The starting design is a 63-residue minibinder with two helices, set against a largely helical surface of a bacterial winged helix-turn-helix transcriptional regulator.

Target sequence: MTTKATHSNLDHTLMALADPTRRAILQRLFHGEARVTELAQPFDMSLNAVSKHIRMLERAHLVRRRRSGREHFLSFNPRPFDEAASWLETQRAFWASRLDDLDALLRAEDGAAPKPPVGKRKGRARASR

Starting binder sequence: SRKKEYEELVEVIKEEQAEFEKEFEEIEKEAEGASSKKEKQELKMKLIFLSLDFLARMAKALS

A model of the two together, with the target as the first chain:
Amino acid sequence: MTTKATHSNLDHTLMALADPTRRAILQRLFHGEARVTELAQPFDMSLNAVSKHIRMLERAHLVRRRRSGREHFLSFNPRPFDEAASWLETQRAFWASRLDDLDALLRAEDGAAPKPPVGKRKGRARASR
Amino acid sequence: SRKKEYEELVEVIKEEQAEFEKEFEEIEKEAEGASSKKEKQELKMKLIFLSLDFLARMAKALS
């Protein structure tokens, strides 16, 4: 359960962060708690549309819901960012390495083939005769 | 030609990566200079969003 939830949570986190509107909601919540109606107005969205975004953010554990009386307050939870940041760092390293590999491949095709130079070393046999 | 297509792809990727790394380093420097934990956390969020934009651009360039 916990292990499976951890894998699912990274996927939910990345999916949740892929949308610019959800990123803007998180930036707003970073600066303070808000009710759902308070989020709907600045983004020019219906309550239904905002609620769908909030549900995706809650599923990723990026947003927490707190009840105070009959009011529901939403707040930012930064905890899933640690796993996302680690995964993104891995992607940075991967792309840097892949670019180096691609450059090496293109240079190898241009002239200095890394094949065994046996034919070129026939020059030693040439020189003997 | 295939070689010319690969050279153009490599150039696009190098430009996108250079731009991303420059912006990433600028934000990291800003975070090192930040005095509050809240400022550092906000800059960490920006790094994550920048990294996601980079990956989206890479996916588009390869399509």

The binder's first helix follows the target from D110 back to R92, mixing salt bridges with hydrophobic contacts. Its second runs from target F30 past F81 and L88 to W95. All structures and effects here come from prediction, not measurement, and real binding may differ. Each step makes substitutions in the reference, the best binder so far, which is initially the starting design.

Step 1 is K3R+S51L+L62V. Binder K3 forms a salt bridge with target D110, while S51 and L62 touch target L88 and W95, respectively. Given these substitutions, the model would expect diminished binding. The variant has no reliable placement, so its contacts cannot single out a cause.

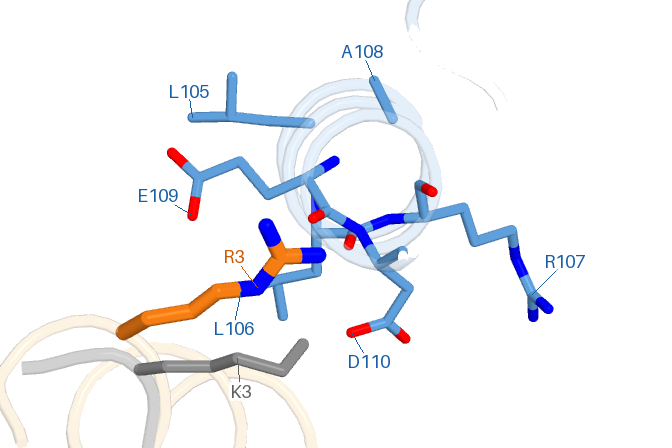
K3R near target L106 and D110, with the variant overlaid on the earlier pose, the old side chain gray, the new one orange and target residues blue. Each close-up shows one of several predicted models, with close polar atoms joined by dashes; the text counts only contacts that most of the models share.

Step 2, S51L+L52H, alters neighbors that both touch target L88, with binder L52 also reaching target L17. Introducing the pair sharply decreases predicted affinity, and the pose becomes uncertain. Histidine's polarity could be a cost among leucines, though that is only a guess.

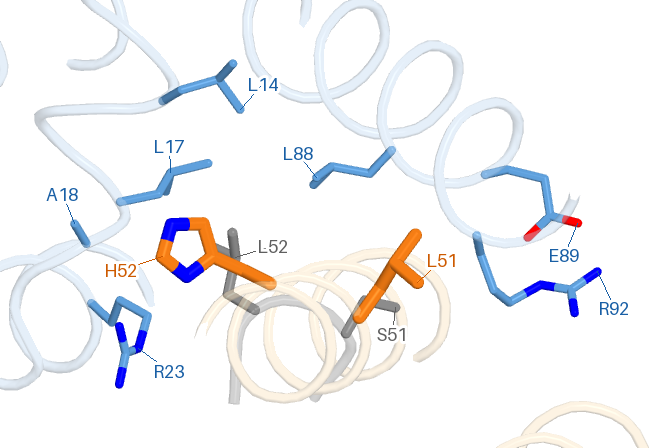
S51L and L52H beside target L14, L17, A18 and L88.

In step 3, M45Y+F49H, the original methionine lies against target Q27, F30, F76 and F81, and the phenylalanine against R23, Q27 and F81. When both are replaced, the modelled complex is much weaker, with no dependable pose. This aromatic patch may prefer nonpolar partners to rings carrying polar groups.

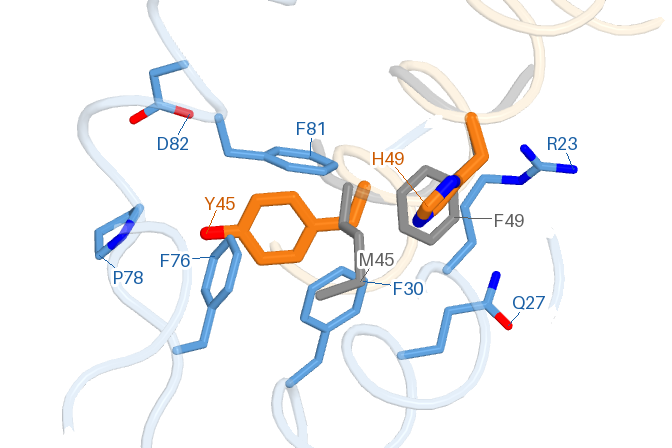
M45Y and F49H among target R23, Q27, F30, F76 and F81.

Step 4 is F24Y+K38R, where binder F24 rests on target R92 and K38 on target F30. Afterward, the binder is predicted to bind about as before, so the reference stays. Both contacts survive, and Y24 adds a hydrogen bond to target E89. Binder L55 and M58 lose touch with target W87 and W95, perhaps offsetting that gain.

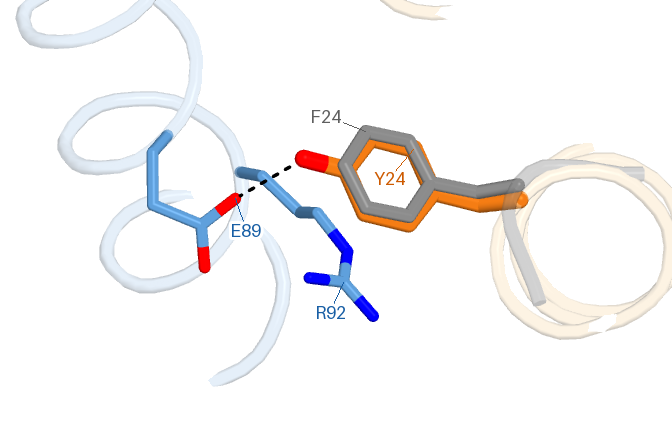
F24Y with target E89 and R92.

Step 5, K14R+Q41E, changes a lysine paired with target D103 and a glutamine against target F30. The substitutions have little effect on predicted binding and are not kept. R14 retains the salt bridge and leans on D103, while E41 still meets F30, so the new residues seem to do the old jobs.

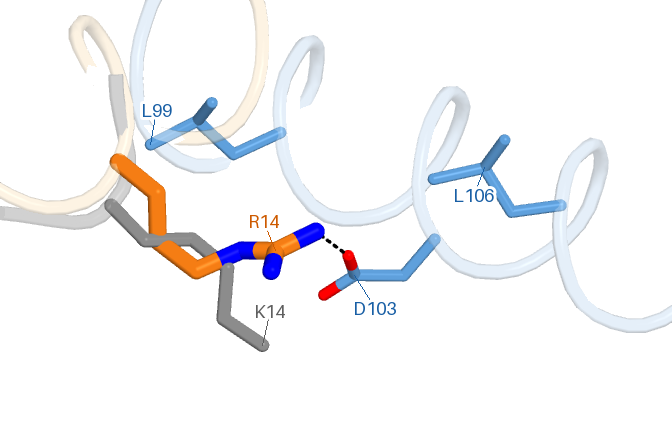
K14R near target L99, D103 and L106.

Step 6 is F24L+L55V. Binder F24 covers target R92, and L55 touches target W87 and Q91. Given this pair, the model would expect poorer binding. No convincing pose emerges, possibly because the smaller side chains fall short of their partners.

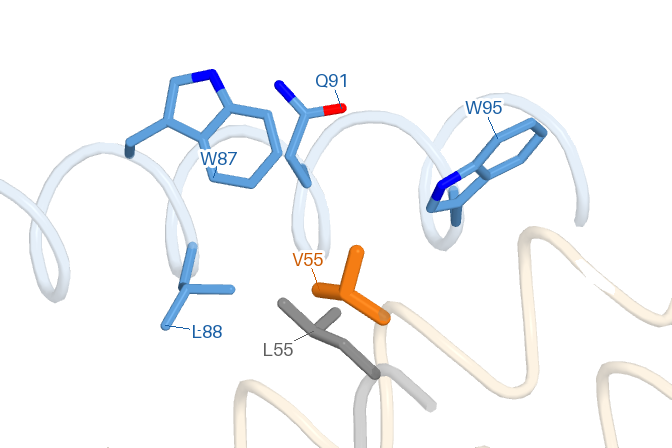
L55V facing target W87, L88, Q91 and W95.

In step 7, K38E+E42D+I48K, binder K38 and E42 both start against target F30, and I48 against target F81, A85 and L88. Introducing all three greatly lowers predicted affinity and leaves the placement unresolved. Burying lysine's charge in a hydrophobic patch is a plausible cause, but it is not tested separately.

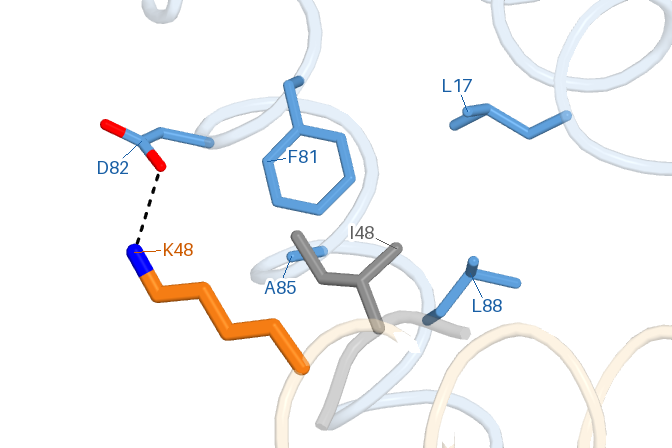
I48K beside target F81, D82, A85 and L88.

Step 8 is V10L+S51L+L52H. Binder V10 touches target L106, S51 touches target L88, and L52 touches target L17 and L88. When these are introduced, the predicted complex is tighter, and this variant becomes the reference. L10 spreads across target L102, D103 and L106; L51 across L88, E89 and R92; and H52 across L14, L17, A18 and L88. Binder I48 and L55 give up target L88 and W87.

Only V10L separates this variant from step 2, so it makes the difference in this background. Its longer side chain may anchor the first helix well enough for the other two residues to settle in.

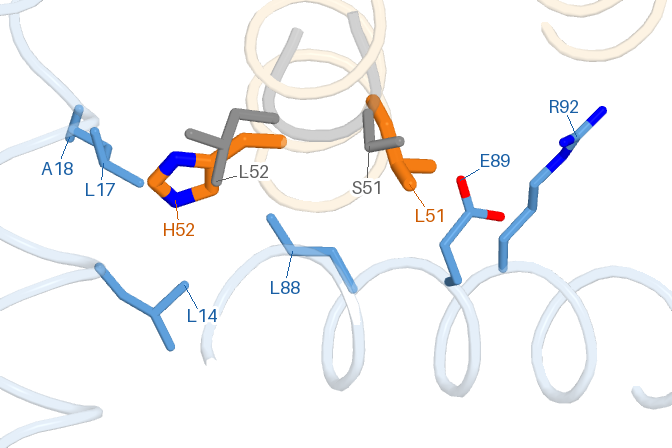
S51L and L52H with target L14, L17, A18, L88, E89 and R92.

Step 9, E7M+M58F, replaces a glutamate near the like-charged target D110 and a methionine on target W95. After this, the binder likely binds far more loosely, and its modelled position is uncertain. Removing a repulsion ought to help, so the rigid phenylalanine may fit poorly against W95, though either substitution could be responsible.

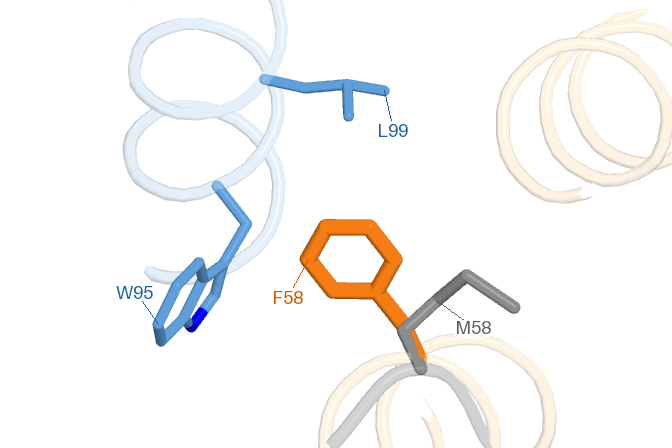
M58F beside target W95 and L99.

Step 10 is F24Y+I48P+L55I. Binder F24 meets target R92, I48 meets F81 and A85, and L55 meets L88, Q91 and W95. The combination severely weakens predicted binding, leaving no trustworthy pose. Proline is the natural suspect, since it disrupts backbone hydrogen bonding in the middle of a helix.

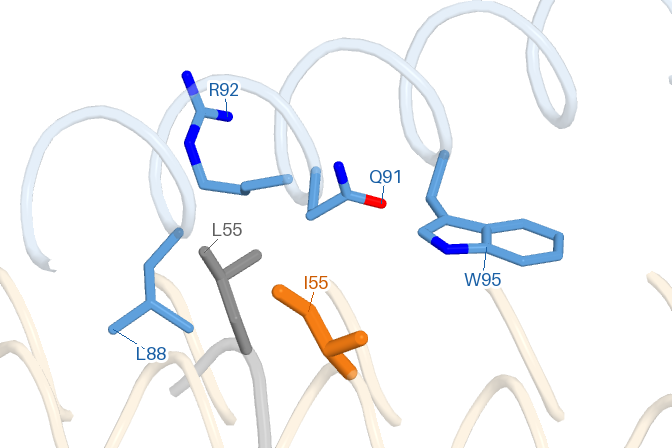
L55I among target L88, Q91, R92 and W95.

In step 11, K3R+K44H, binder K3 lies along target L106 and E109 and pairs with D110, while K44 only grazes target D82. Given these substitutions, the model would expect greatly diminished binding. The variant cannot be placed reliably, and the old contacts do not explain so large a loss.

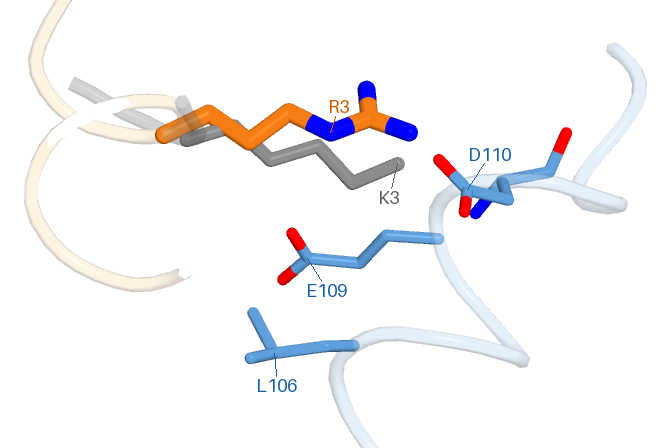
K3R near target L106, E109 and D110, with the variant overlaid on the earlier pose.

Step 12 is K3R+E7K+M58I. Binder K3 and E7 both sit by target D110, one attracted and one repelled, and M58 rests on target W95. Introducing the three sharply reduces predicted affinity. I58 keeps W95, but neither R3 nor K7 holds a stable target contact, and binder Q17 and F54 lose target L99 and W95. Extra positive charge is apparently not enough to secure this end.

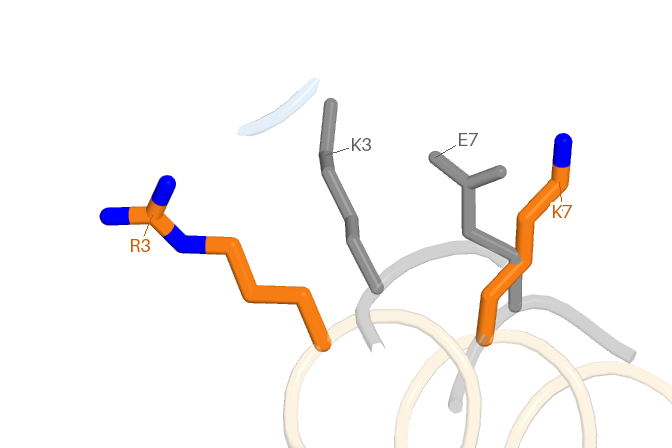
K3R and E7K, with the old binder overlaid on the new pose and no target residue close enough to draw.

Step 13, K14R+I48V, changes a lysine paired with target D103, though close to the like-charged R107, and an isoleucine on target F81 and A85. With both introduced, the modelled complex is weaker. R14 shifts its salt bridge to target D100 and lies against target L99, hydrogen bonding to its backbone, while binder Q17 loses L99. V48 keeps its partners. The rearrangement may cost more than it gains, but the cause is unclear.

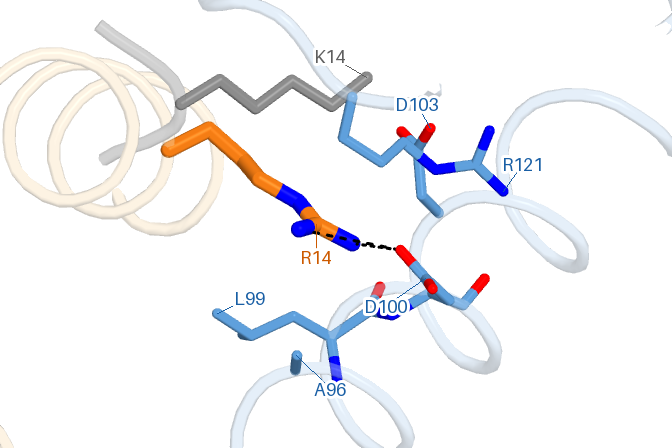
K14R with target A96, L99, D100 and D103.

Step 14 is I13L+L62V. Binder I13 touches target W95 and L99, and L62 touches W95. After these substitutions, the binder likely binds far more tightly, and the predicted gain makes it the new reference. L13 touches only L99, V62 stays on W95, and binder E7 gains target L106. Binder K38 and F54 lose target F30 and W95. The contacts hardly explain the improvement; a better fit around W95 and L99 is possible, but neither substitution can be credited alone.

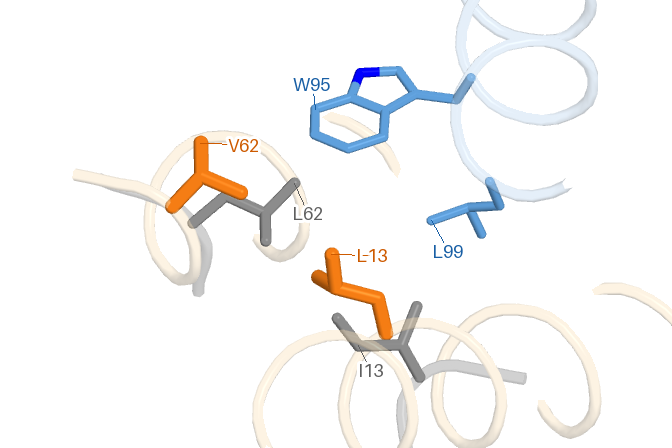
I13L and L62V around target W95 and L99.

Step 15 applies K3R+K44H to this reference, where binder K3 pairs with target D110 and K44 has no lasting target contact. The pair strongly weakens predicted binding, and the pose is again unresolved. Losing lysine's fit at D110 might matter, as might histidine's lower helix propensity.

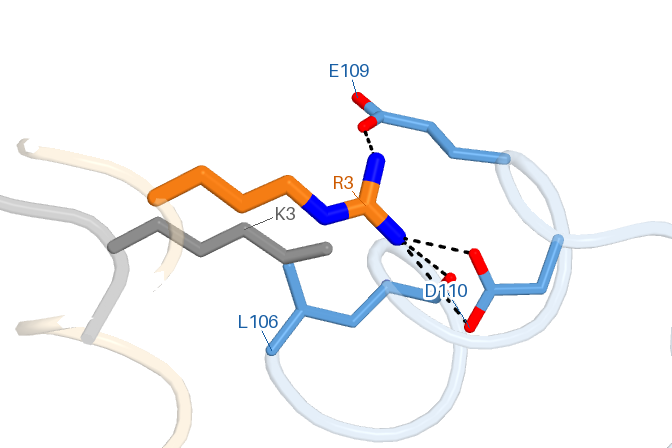
K3R beside target L106, E109 and D110.

Step 16, K3R+M58I, alters the binder's salt bridge to target D110 and its methionine on target W95. Given both, the model would expect reduced binding. I58 stays on W95, while R3 trades the salt bridge for contact with target L106 and a hydrogen bond to its backbone. That may be a poor exchange: every variant containing K3R has lost ground, although always alongside other substitutions.

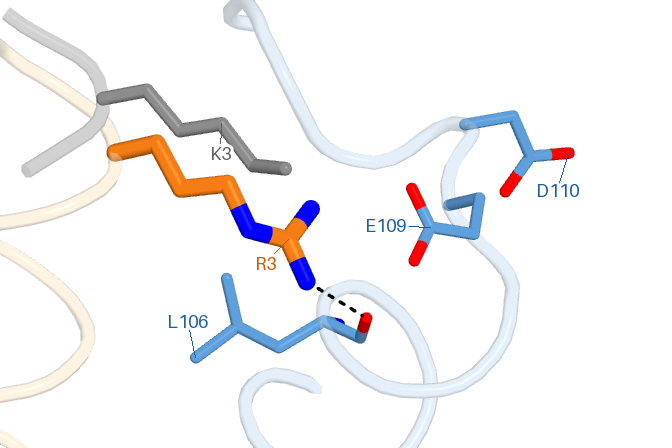
K3R with target L106, E109 and D110.

Step 17 is K14R+K38E+L47V. Binder K14 now just brushes target L99 and D103, K38 rests on target H31, and L47 has no consistent target partner. Introducing these greatly decreases predicted affinity. R14 binds target L99's backbone and bridges to D100 and D103, E38 moves to target F30, and V47 remains unengaged. Binder E21 and F24 both lose target R92, which may outweigh the new salt bridges.

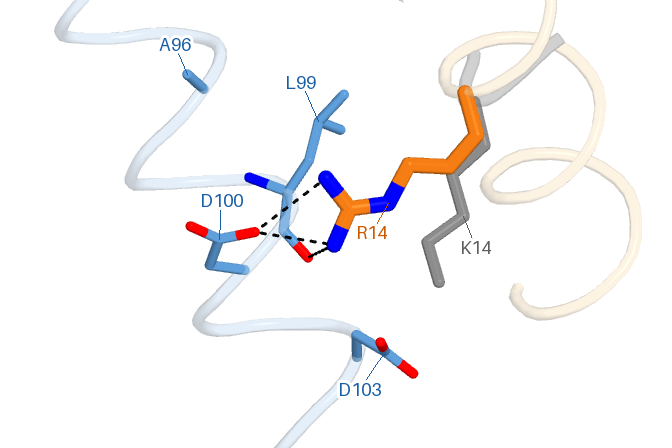
K14R among target A96, L99, D100 and D103.

In step 18, K38S+E42L+M45V, binder K38 touches target H31, E42 hydrogen bonds to it, and M45 spans target Q27, F30, F76 and F81. When all three change, the predicted complex is much weaker. S38 touches F30 and H31, L42 touches Q27 and F30 without the hydrogen bond, and V45 reaches only F30 and F81. Despite new contacts nearby, binder E21 and F24 again lose target R92, suggesting that the whole binder shifts.

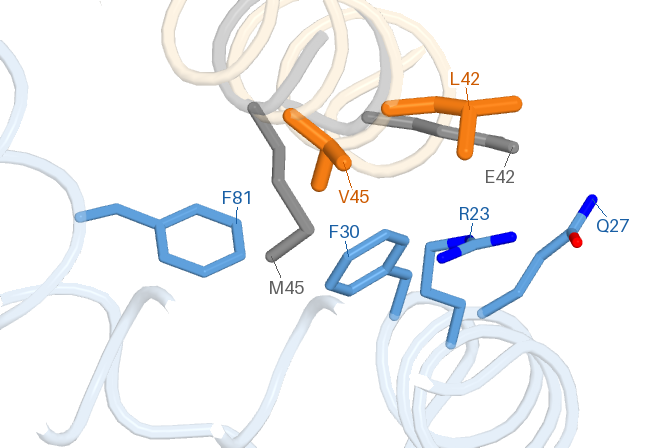
E42L and M45V near target Q27, F30 and F81, with the old binder overlaid on the new pose.

Step 19 is E16D+I48V+M58I. Binder E16 has no regular target contact, I48 touches target F81 and A85, and M58 touches target W95. Afterward, the binder is expected to bind much as before, and the reference stays. D16 remains free, and V48 and I58 keep their partners, though binder H52 loses target L17. These positions seem to tolerate conservative changes in this background.

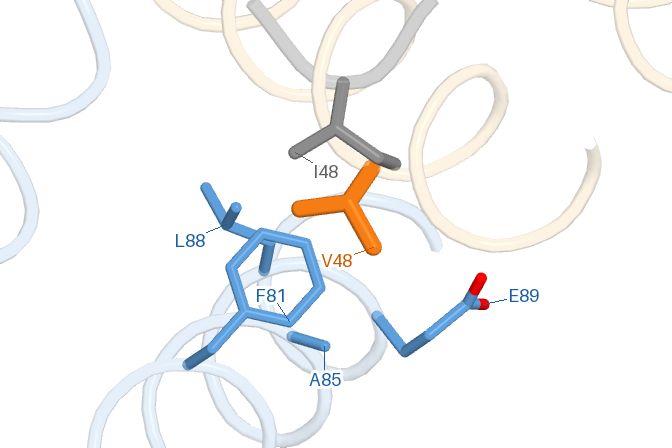
I48V beside target F81, A85, L88 and E89.

The best design overall comes from step 14 and carries V10L+I13L+S51L+L52H+L62V. It has a confidently modelled interface and is predicted to bind far better than the start.

Final binder sequence: SRKKEYEELLEVLKEEQAEFEKEFEEIEKEAEGASSKKEKQELKMKLIFLLHDFLARMAKAVS

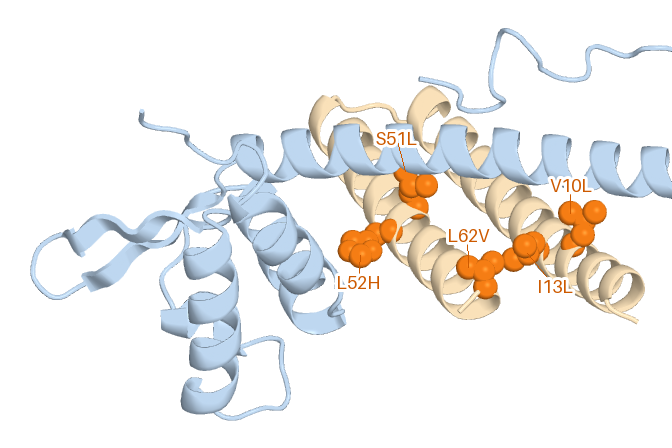
The final complex, with the target pale blue, the binder pale orange and side chains that differ from the start as orange spheres.

For this target, the predictions favor hydrophobic anchors on both binder helices. On the first, these are L10 against target L99, L102 and D103, and L13 against L99. On the second, M45, I48 and F49 cover the patch around target F81, L51 and L55 meet target L88, and M58 and V62 meet target W95. Binder H52 fits beside target L17 and A18 and hydrogen bonds to the backbone of target L14, but it is favored only together with L10 and L51.

Polar partners frame this core: binder K3 with target D110, E42 with target H31, D53 with target R23, and E21 with target R92, on which binder F20 and F24 also rest.

The predictions lean against arginine at binder position 3, glutamate at 38, lysine or proline at 48, tyrosine or valine at 45, and combinations that release target R92, although each was tested only with other changes. They favor judging substitutions in context, since the same ones can fare very differently with different companions, and new contacts alone do not ensure tighter predicted binding.